Biochemist: Which surface does this minibinder cover on its target, the coenzyme Q-binding protein COQ10 START domain-containing protein from Actinomycetes?

The target sequence is: MTHVPALASTDAQEYRTMHTYDVTVTTGASPETVWKLLVDASSWPLWSKVDSLDTARSAGLDPGGDDAVGAVRAFRTGRTVTGERLTEKVEGRVLAYEDAFNSSMRNYRARIELTPAAGGSGTAIHWYGEYETSRLLGWFMPRYLQKFMRGMAEGLARYAEEHSV

The 70-residue starting binder is: MKRRKKDDRDDRFDDDDFIEDALMYLAFVLRIERAARANGEDSLLDEAEFRFAEDLEEHLERELRRRRRR

The predicted pose of the binder on its target:
Amino acid sequence: MTHVPALASTDAQEYRTMHTYDVTVTTGASPETVWKLLVDASSWPLWSKVDSLDTARSAGLDPGGDDAVGAVRAFRTGRTVTGERLTEKVEGRVLAYEDAFNSSMRNYRARIELTPAAGGSGTAIHWYGEYETSRLLGWFMPRYLQKFMRGMAEGLARYAEEHSV
Amino acid sequence: MKRRKKDDRDDRFDDDDFIEDALMYLAFVLRIERAARANGEDSLLDEAEFRFAEDLEEHLERELRRRRRR
């Protein structure tokens, strides 16, 4: 069972470069508190940089705020609605997703891992991803997205701590 | 400990310098892309990337003006 990778099949892919971001932040909130926010798409506008959840363009969301693998979350930011599909969920520990539509980055995949912080009362949030850009944006995007995703993770950390249950 | 001197120093050094550098680079990228389109050449950005660069440049210009009003 051998296939030709998509990268090998397109000469235009030589204008695309692979990049990553990798952020770790800590919060005093428990892993359970952070987890409940992550799996609830309706919470994301409250702590992240997205403006709102577009329910009409979302698919498979859980009414109780516990989205499952396969759910597509459509978030509005400014004039654009982008969709992300959940691809992996390990309860209380891992949430992963990939681009579904209107992503500014090709082949975007991301993973969020929660571990107890040292001392056992808080959470370390490890948020990392990989994506491709045109070569022209390849210098800029890694610098911009690393800073942007740190802000996302810090927003989650702060909001979770302020709203601990 | 919101917006203290230390926070302002860190924000100003990282955020202001970053915003200015980003704006210069985005202007460069958009100039190159627009020239390619005007010449009928293949785009160097796909449509989503082009729209993103334009939206981000506009957003960062507004953010920089907001910071300078303070």

Structural biologist: It covers a helical stretch bearing the target's Leu136, Leu137, Trp139, Phe140 and Tyr144, along with neighbouring strands and loops that present serines and arginines. The binder meets this surface with two helices and the loop between them. All the structures and binding effects we discuss are computed predictions, not laboratory measurements.

Biochemist: If the first round changes the binder's Ala48 to Glu, would you call the result a stronger or weaker binder?

Structural biologist: Far weaker, by prediction. Ala48, in the second helix, just grazes the target's Ser103 and Ser104. With glutamate, the binder has no reliable placement. A larger, charged side chain may be hard to accommodate in this starting arrangement.

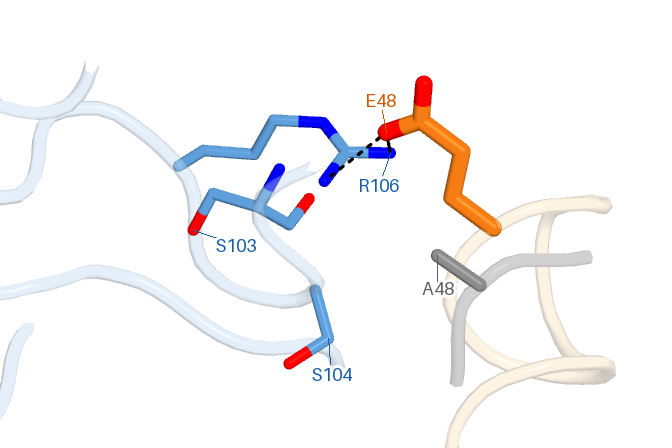
Ala48 to Glu, with the old side chain in gray, the new one in orange and the target's Ser103, Ser104 and Arg106 in blue. These views use one predicted model apiece and draw its polar contacts as dashes; the description keeps to bonds found in a majority of the models.

Biochemist: Would Leu56 to Phe make this binder worse at binding the target or better?

Structural biologist: Much worse, the prediction says. Leu56, also in the second helix, rests against the target's Phe140 and Tyr144. The phenylalanine variant yields no trustworthy complex, perhaps because the rigid ring fits poorly in the interface as it stands.

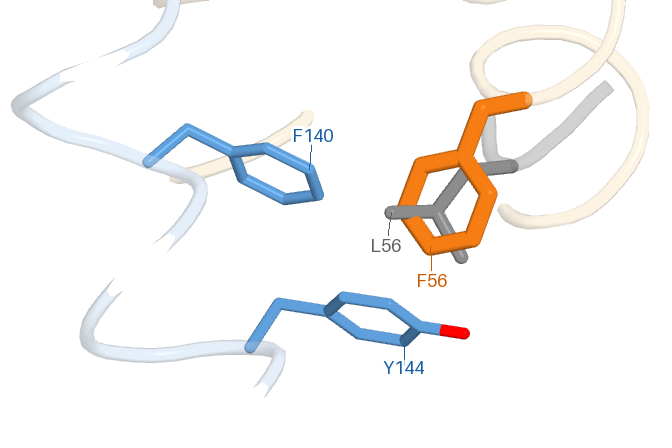
Leu56 to Phe, with the target's Phe140 and Tyr144.

Biochemist: What does Phe52 to Leu do to the binder's affinity?

Structural biologist: It sharply lowers the predicted affinity. Phe52 reaches from the second helix to the target's Ser104, Met141 and Tyr144, and with leucine the binding arrangement becomes uncertain. Leucine is still hydrophobic, so the ring's size and flat shape probably matter.

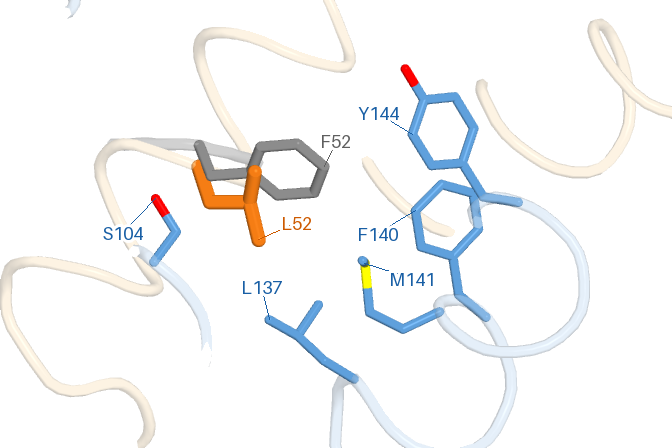
Phe52 to Leu, with the target's Ser104, Leu137, Phe140, Met141 and Tyr144.

Biochemist: Where does the Leu56 to Gln variant land relative to the best design so far, still the starting binder?

Structural biologist: On par in predicted binding, so it is not kept. Glutamine, polar but flexible, lies against the target's Phe140 and Tyr144 as leucine does. Elsewhere, the binder's Glu49 loses a hydrogen bond to the target's Ser134, while the backbone of the binder's Leu44 gains one.

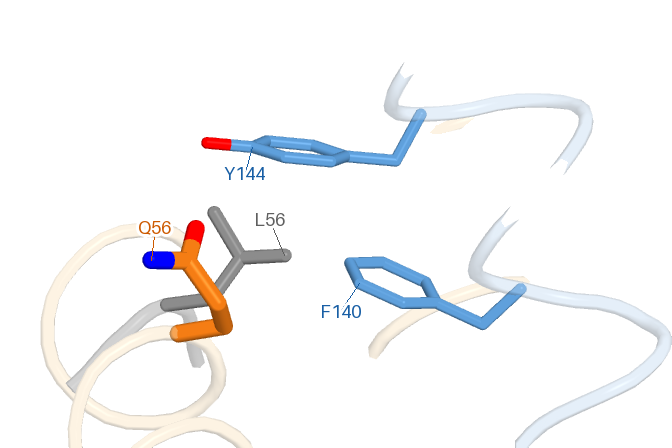
Leu56 to Gln, with the target's Phe140 and Tyr144.

Biochemist: Will Glu58 to Tyr let the binder engage the target more strongly?

Structural biologist: No, about as strongly in the prediction. This second-helix position loses its salt bridge to the target's Arg79, and the binder shifts, bringing its Asp42 near the target's similarly charged Asp11. The bridge seems dispensable, though Glu58 stays.

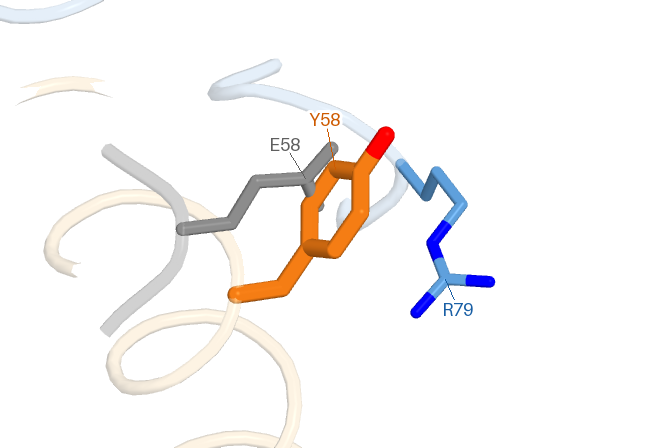
Glu58 to Tyr, with the target's Arg79.

Biochemist: With Lys2 to Ser, would you call the binder stronger or weaker?

Structural biologist: Neither; predicted binding is comparable, and Lys2 stays. The position lies in the loop at the binder's beginning, where neither side chain keeps contact with the target.

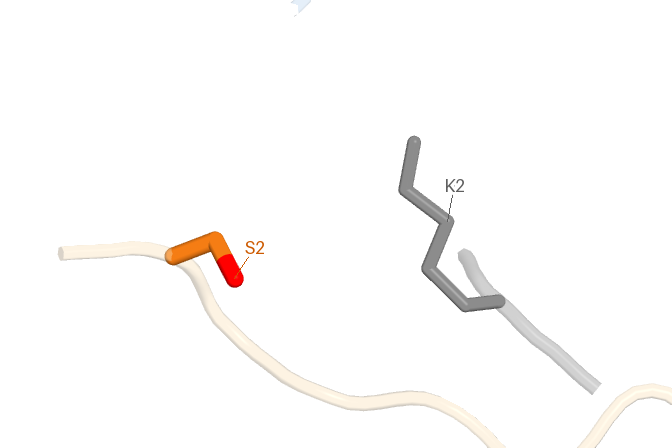
Lys2 to Ser, with the old binder laid onto the new pose and no target residue close enough to draw.

Biochemist: Hypothetically, would Leu44 to Ile make the binder worse or better?

Structural biologist: Worse, as modelled. Either residue in this connecting loop touches the target's Leu136, but with isoleucine the binder shifts and its neighbouring Leu45 loses hold of that same leucine. Isoleucine branches closer to the backbone, which may disturb the loop's fit.

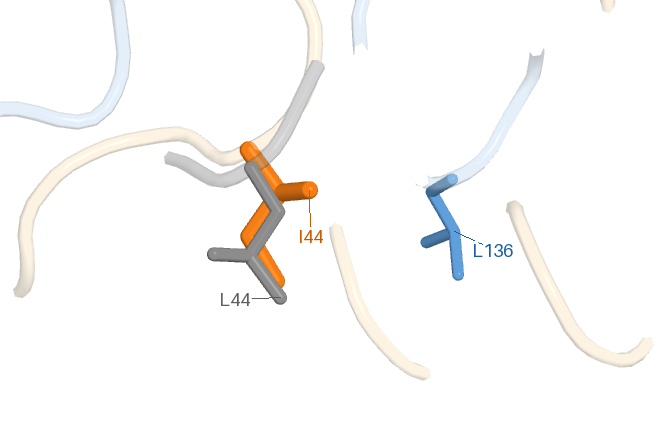
Leu44 to Ile, with the target's Leu136.

Biochemist: What does Glu58 to Asp do to the binder's affinity?

Structural biologist: Nothing meaningful; computed affinity holds steady, and the replacement is dropped. Aspartate keeps the charge but is shorter, and the salt bridge to the target's Arg79 disappears. As with tyrosine, that loss appears to cost little.

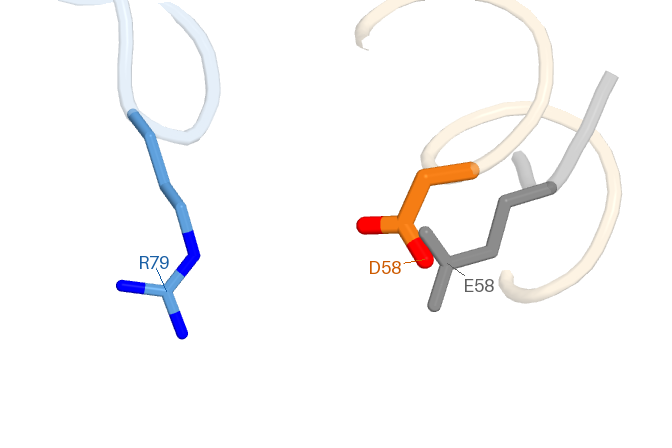
Glu58 to Asp, with the target's Arg79.

Biochemist: Where does changing the binder's Asp55 to His leave it against the best design so far?

Structural biologist: Below it in predicted binding. Asp55, in the second helix, forms a salt bridge with the target's Arg79, whereas the mostly neutral histidine only leans on it. The binder's Glu49 also loses some contact with the target's Ser134. Negative charge seems more useful at position 55 than at 58.

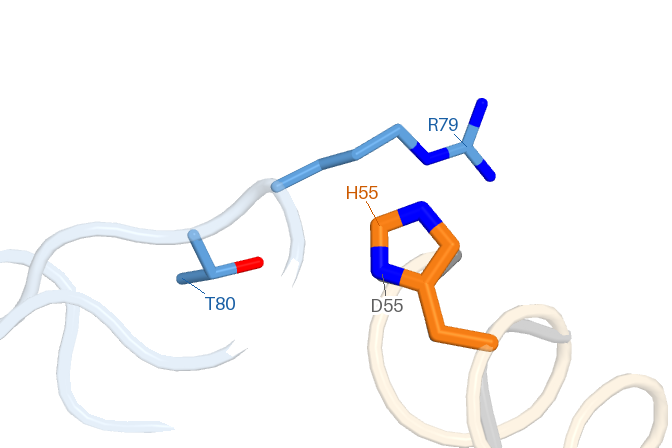
Asp55 to His, with the target's Arg79 and Thr80.

Biochemist: Will Ala22 to Met let the binder engage the target more strongly?

Structural biologist: Yes, it is predicted to, and this becomes the best design so far. Ala22, in the first helix, touches only the target's Phe140, while methionine reaches Tyr144 too. Its long, flexible, nonpolar side chain plausibly fills space beside those rings that alanine leaves empty.

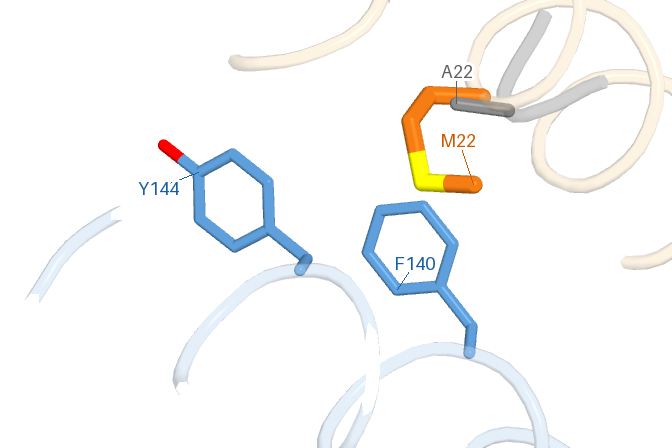
Ala22 to Met, with the target's Phe140 and Tyr144.

Biochemist: If Tyr25 to Val is added to that design, is the result a stronger or weaker binder?

Structural biologist: Stronger by prediction, so Val25 is carried forward with Met22. Tyr25, in the first helix, lies against the target's Trp139 and Phe140, and valine retains only Phe140. The binder shifts, and its Glu49 gains a salt bridge to the target's Arg16. The smaller side chain may let the whole binder settle more favorably.

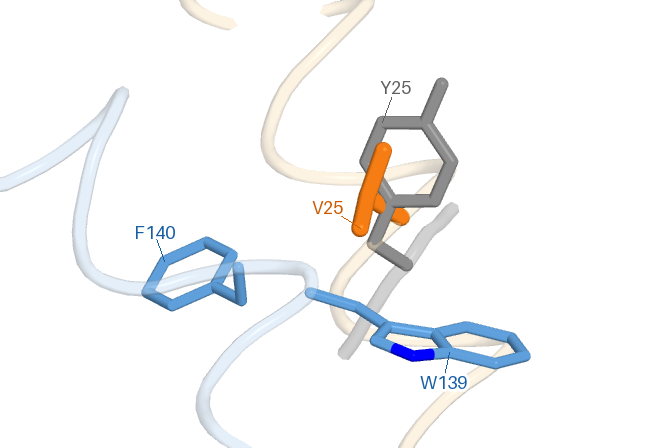
Tyr25 to Val, with the target's Trp139 and Phe140.

Biochemist: Would Met1 to Val make this binder worse or better?

Structural biologist: Neither, in the prediction, so Met1 stays. The binder's placement changes, but neither residue at the tip of its chain makes lasting contact with the target.

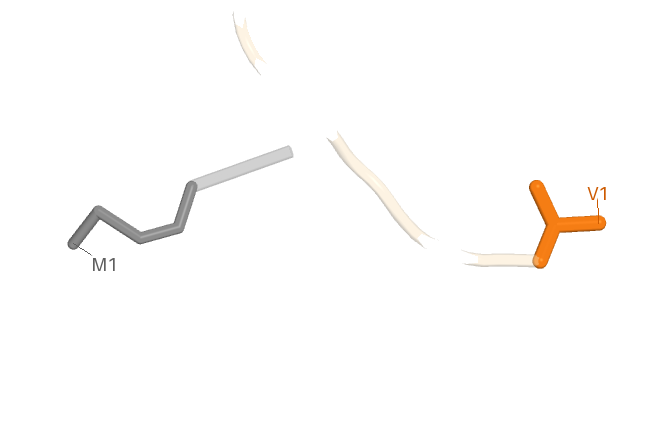
Met1 to Val, with the old binder laid onto the new pose and no target residue close enough to draw.

Biochemist: How does Arg37 to Gln affect the binder's affinity?

Structural biologist: Expected affinity holds steady, and Arg37 remains. Neither residue at this first-helix position engages the target. The binder shifts and its Glu49 loses the bridge to the target's Arg16, which suggests that this bridge alone does not explain the benefit of Val25.

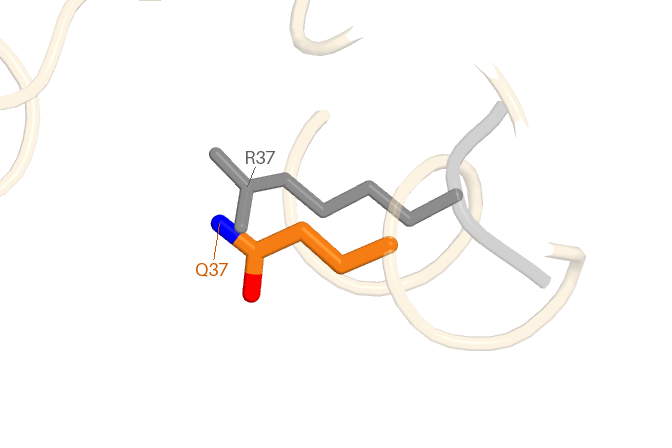
Arg37 to Gln, with no target residue close enough to draw.

Biochemist: Where does the binder with Ala27 to Gly land relative to the best design so far?

Structural biologist: Level with it, as computed, and it is not adopted. Neither residue has a lasting contact with the target. Glycine can destabilize a helix, but no binding penalty is apparent at this spot in the first one.

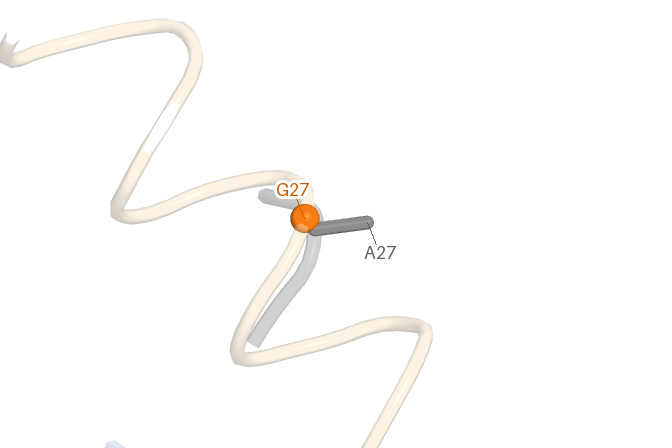
Ala27 to Gly, with no target residue close enough to draw.

Biochemist: With Met22 and Val25 in place, will Leu56 to Phe let the binder engage more strongly?

Structural biologist: No, about as strongly by prediction, so Leu56 stays. Phenylalanine keeps the contacts with the target's Phe140 and Tyr144. The binder shifts, its Val25, Ala48 and Phe52 meeting the target's Trp139, Ser103 and Thr80 respectively, while its Leu44 backbone loses a hydrogen bond to the target's Ser134. This replacement is very damaging in the starting binder, so the altered first helix seems to make the interface more forgiving.

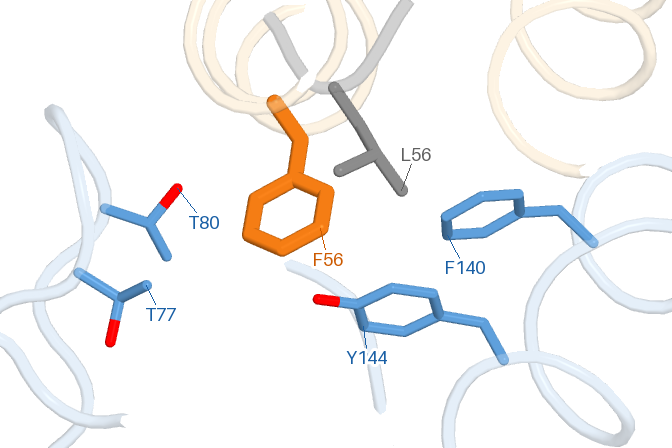
Leu56 to Phe, with the target's Thr77, Thr80, Phe140 and Tyr144.

Biochemist: If this round makes Ala48 to Glu in the best design so far, would you call the binder stronger or weaker?

Structural biologist: Neither; modelled binding is comparable, and Ala48 stays. Where alanine skims the target's Ser103 and Ser104, glutamate rests on Ser103 and forms a salt bridge with Arg106. The binder's Asp55 and Leu60 gain close contact with the target's Arg79 and Tyr144 respectively, but its Leu44 again loses the backbone hydrogen bond. Gains and losses may cancel, and the earlier penalty evidently depends on the surrounding design.

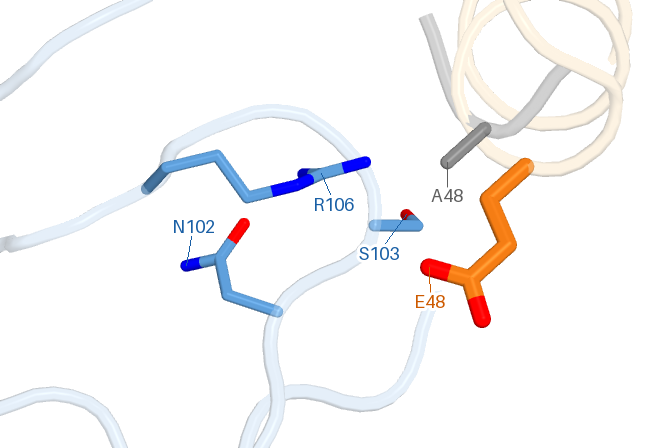
Ala48 to Glu, with the target's Asn102, Ser103 and Arg106.

Biochemist: Would Leu26 to Ser make the binder worse at binding or better?

Structural biologist: Far worse, according to the prediction. Leu26, in the first helix, sits against the target's Phe140. Serine still touches that ring, but the binder shifts: its Asp15 loses a salt bridge to the target's Lys147, and its Phe18 leaves the target's Arg143. A small polar residue probably cannot supply the hydrophobic support that holds this helix in position.

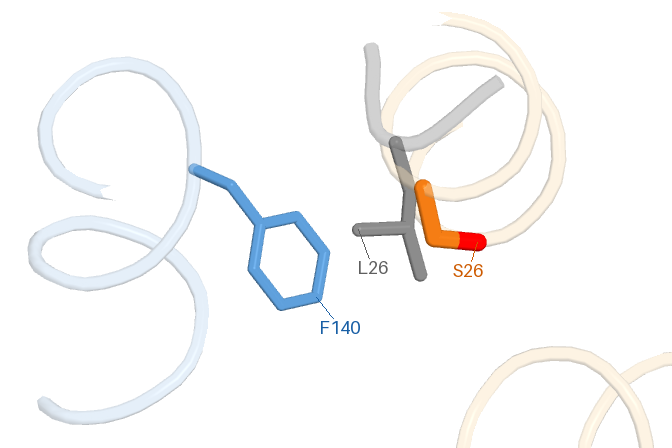
Leu26 to Ser, with the target's Phe140.

Biochemist: Which design comes out best overall?

Structural biologist: The one carrying Ala22 to Met and Tyr25 to Val, which is predicted to bind far better than the start, with a confidently modelled interface.

Its sequence is: MKRRKKDDRDDRFDDDDFIEDMLMVLAFVLRIERAARANGEDSLLDEAEFRFAEDLEEHLERELRRRRRR

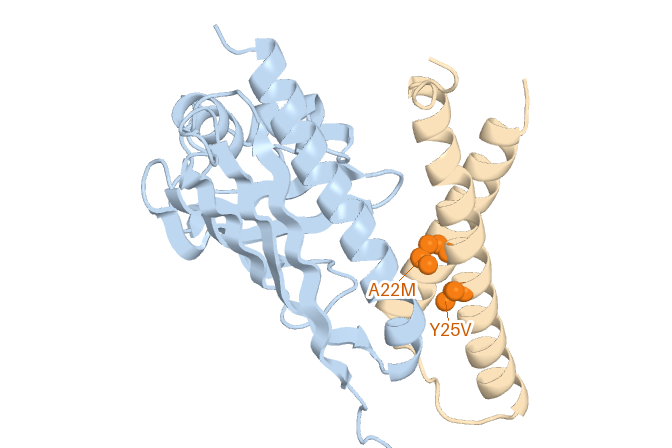
The whole final complex, with the target in pale blue, the binder in pale orange and the binder's Met22 and Val25 side chains as orange spheres.

Biochemist: So what does this target want from a binder?

Structural biologist: The predictions favor well-fitted nonpolar side chains over the target's helix. Around its Phe140, Met141 and Tyr144, that means a long, flexible methionine at binder position 22, a compact valine at 25, leucine at 26 and an aromatic ring at 52. Leucine suits position 56, though glutamine does as well in the starting design. In the binder's loop, Leu44 and Leu45 cover the target's Leu136, with Leu45 also reaching its Leu137.

Around that patch, acidic binder residues meet basic target residues: Asp15 pairs with Lys147, Asp21 with Arg143, Asp46 with Arg16 and Arg106, Glu49 with Arg16, and both Asp55 and Glu58 with Arg79. Only the last two are probed directly, and the predictions favor keeping Asp55 while leaving latitude at 58.

They argue against shrinking the binder's Phe52 to leucine or Leu26 to serine, and against isoleucine at 44 or histidine at 55. Glutamate at 48 and phenylalanine at 56 are tolerated in the improved design but bring no predicted gain, and neither do the replacements away from the interface.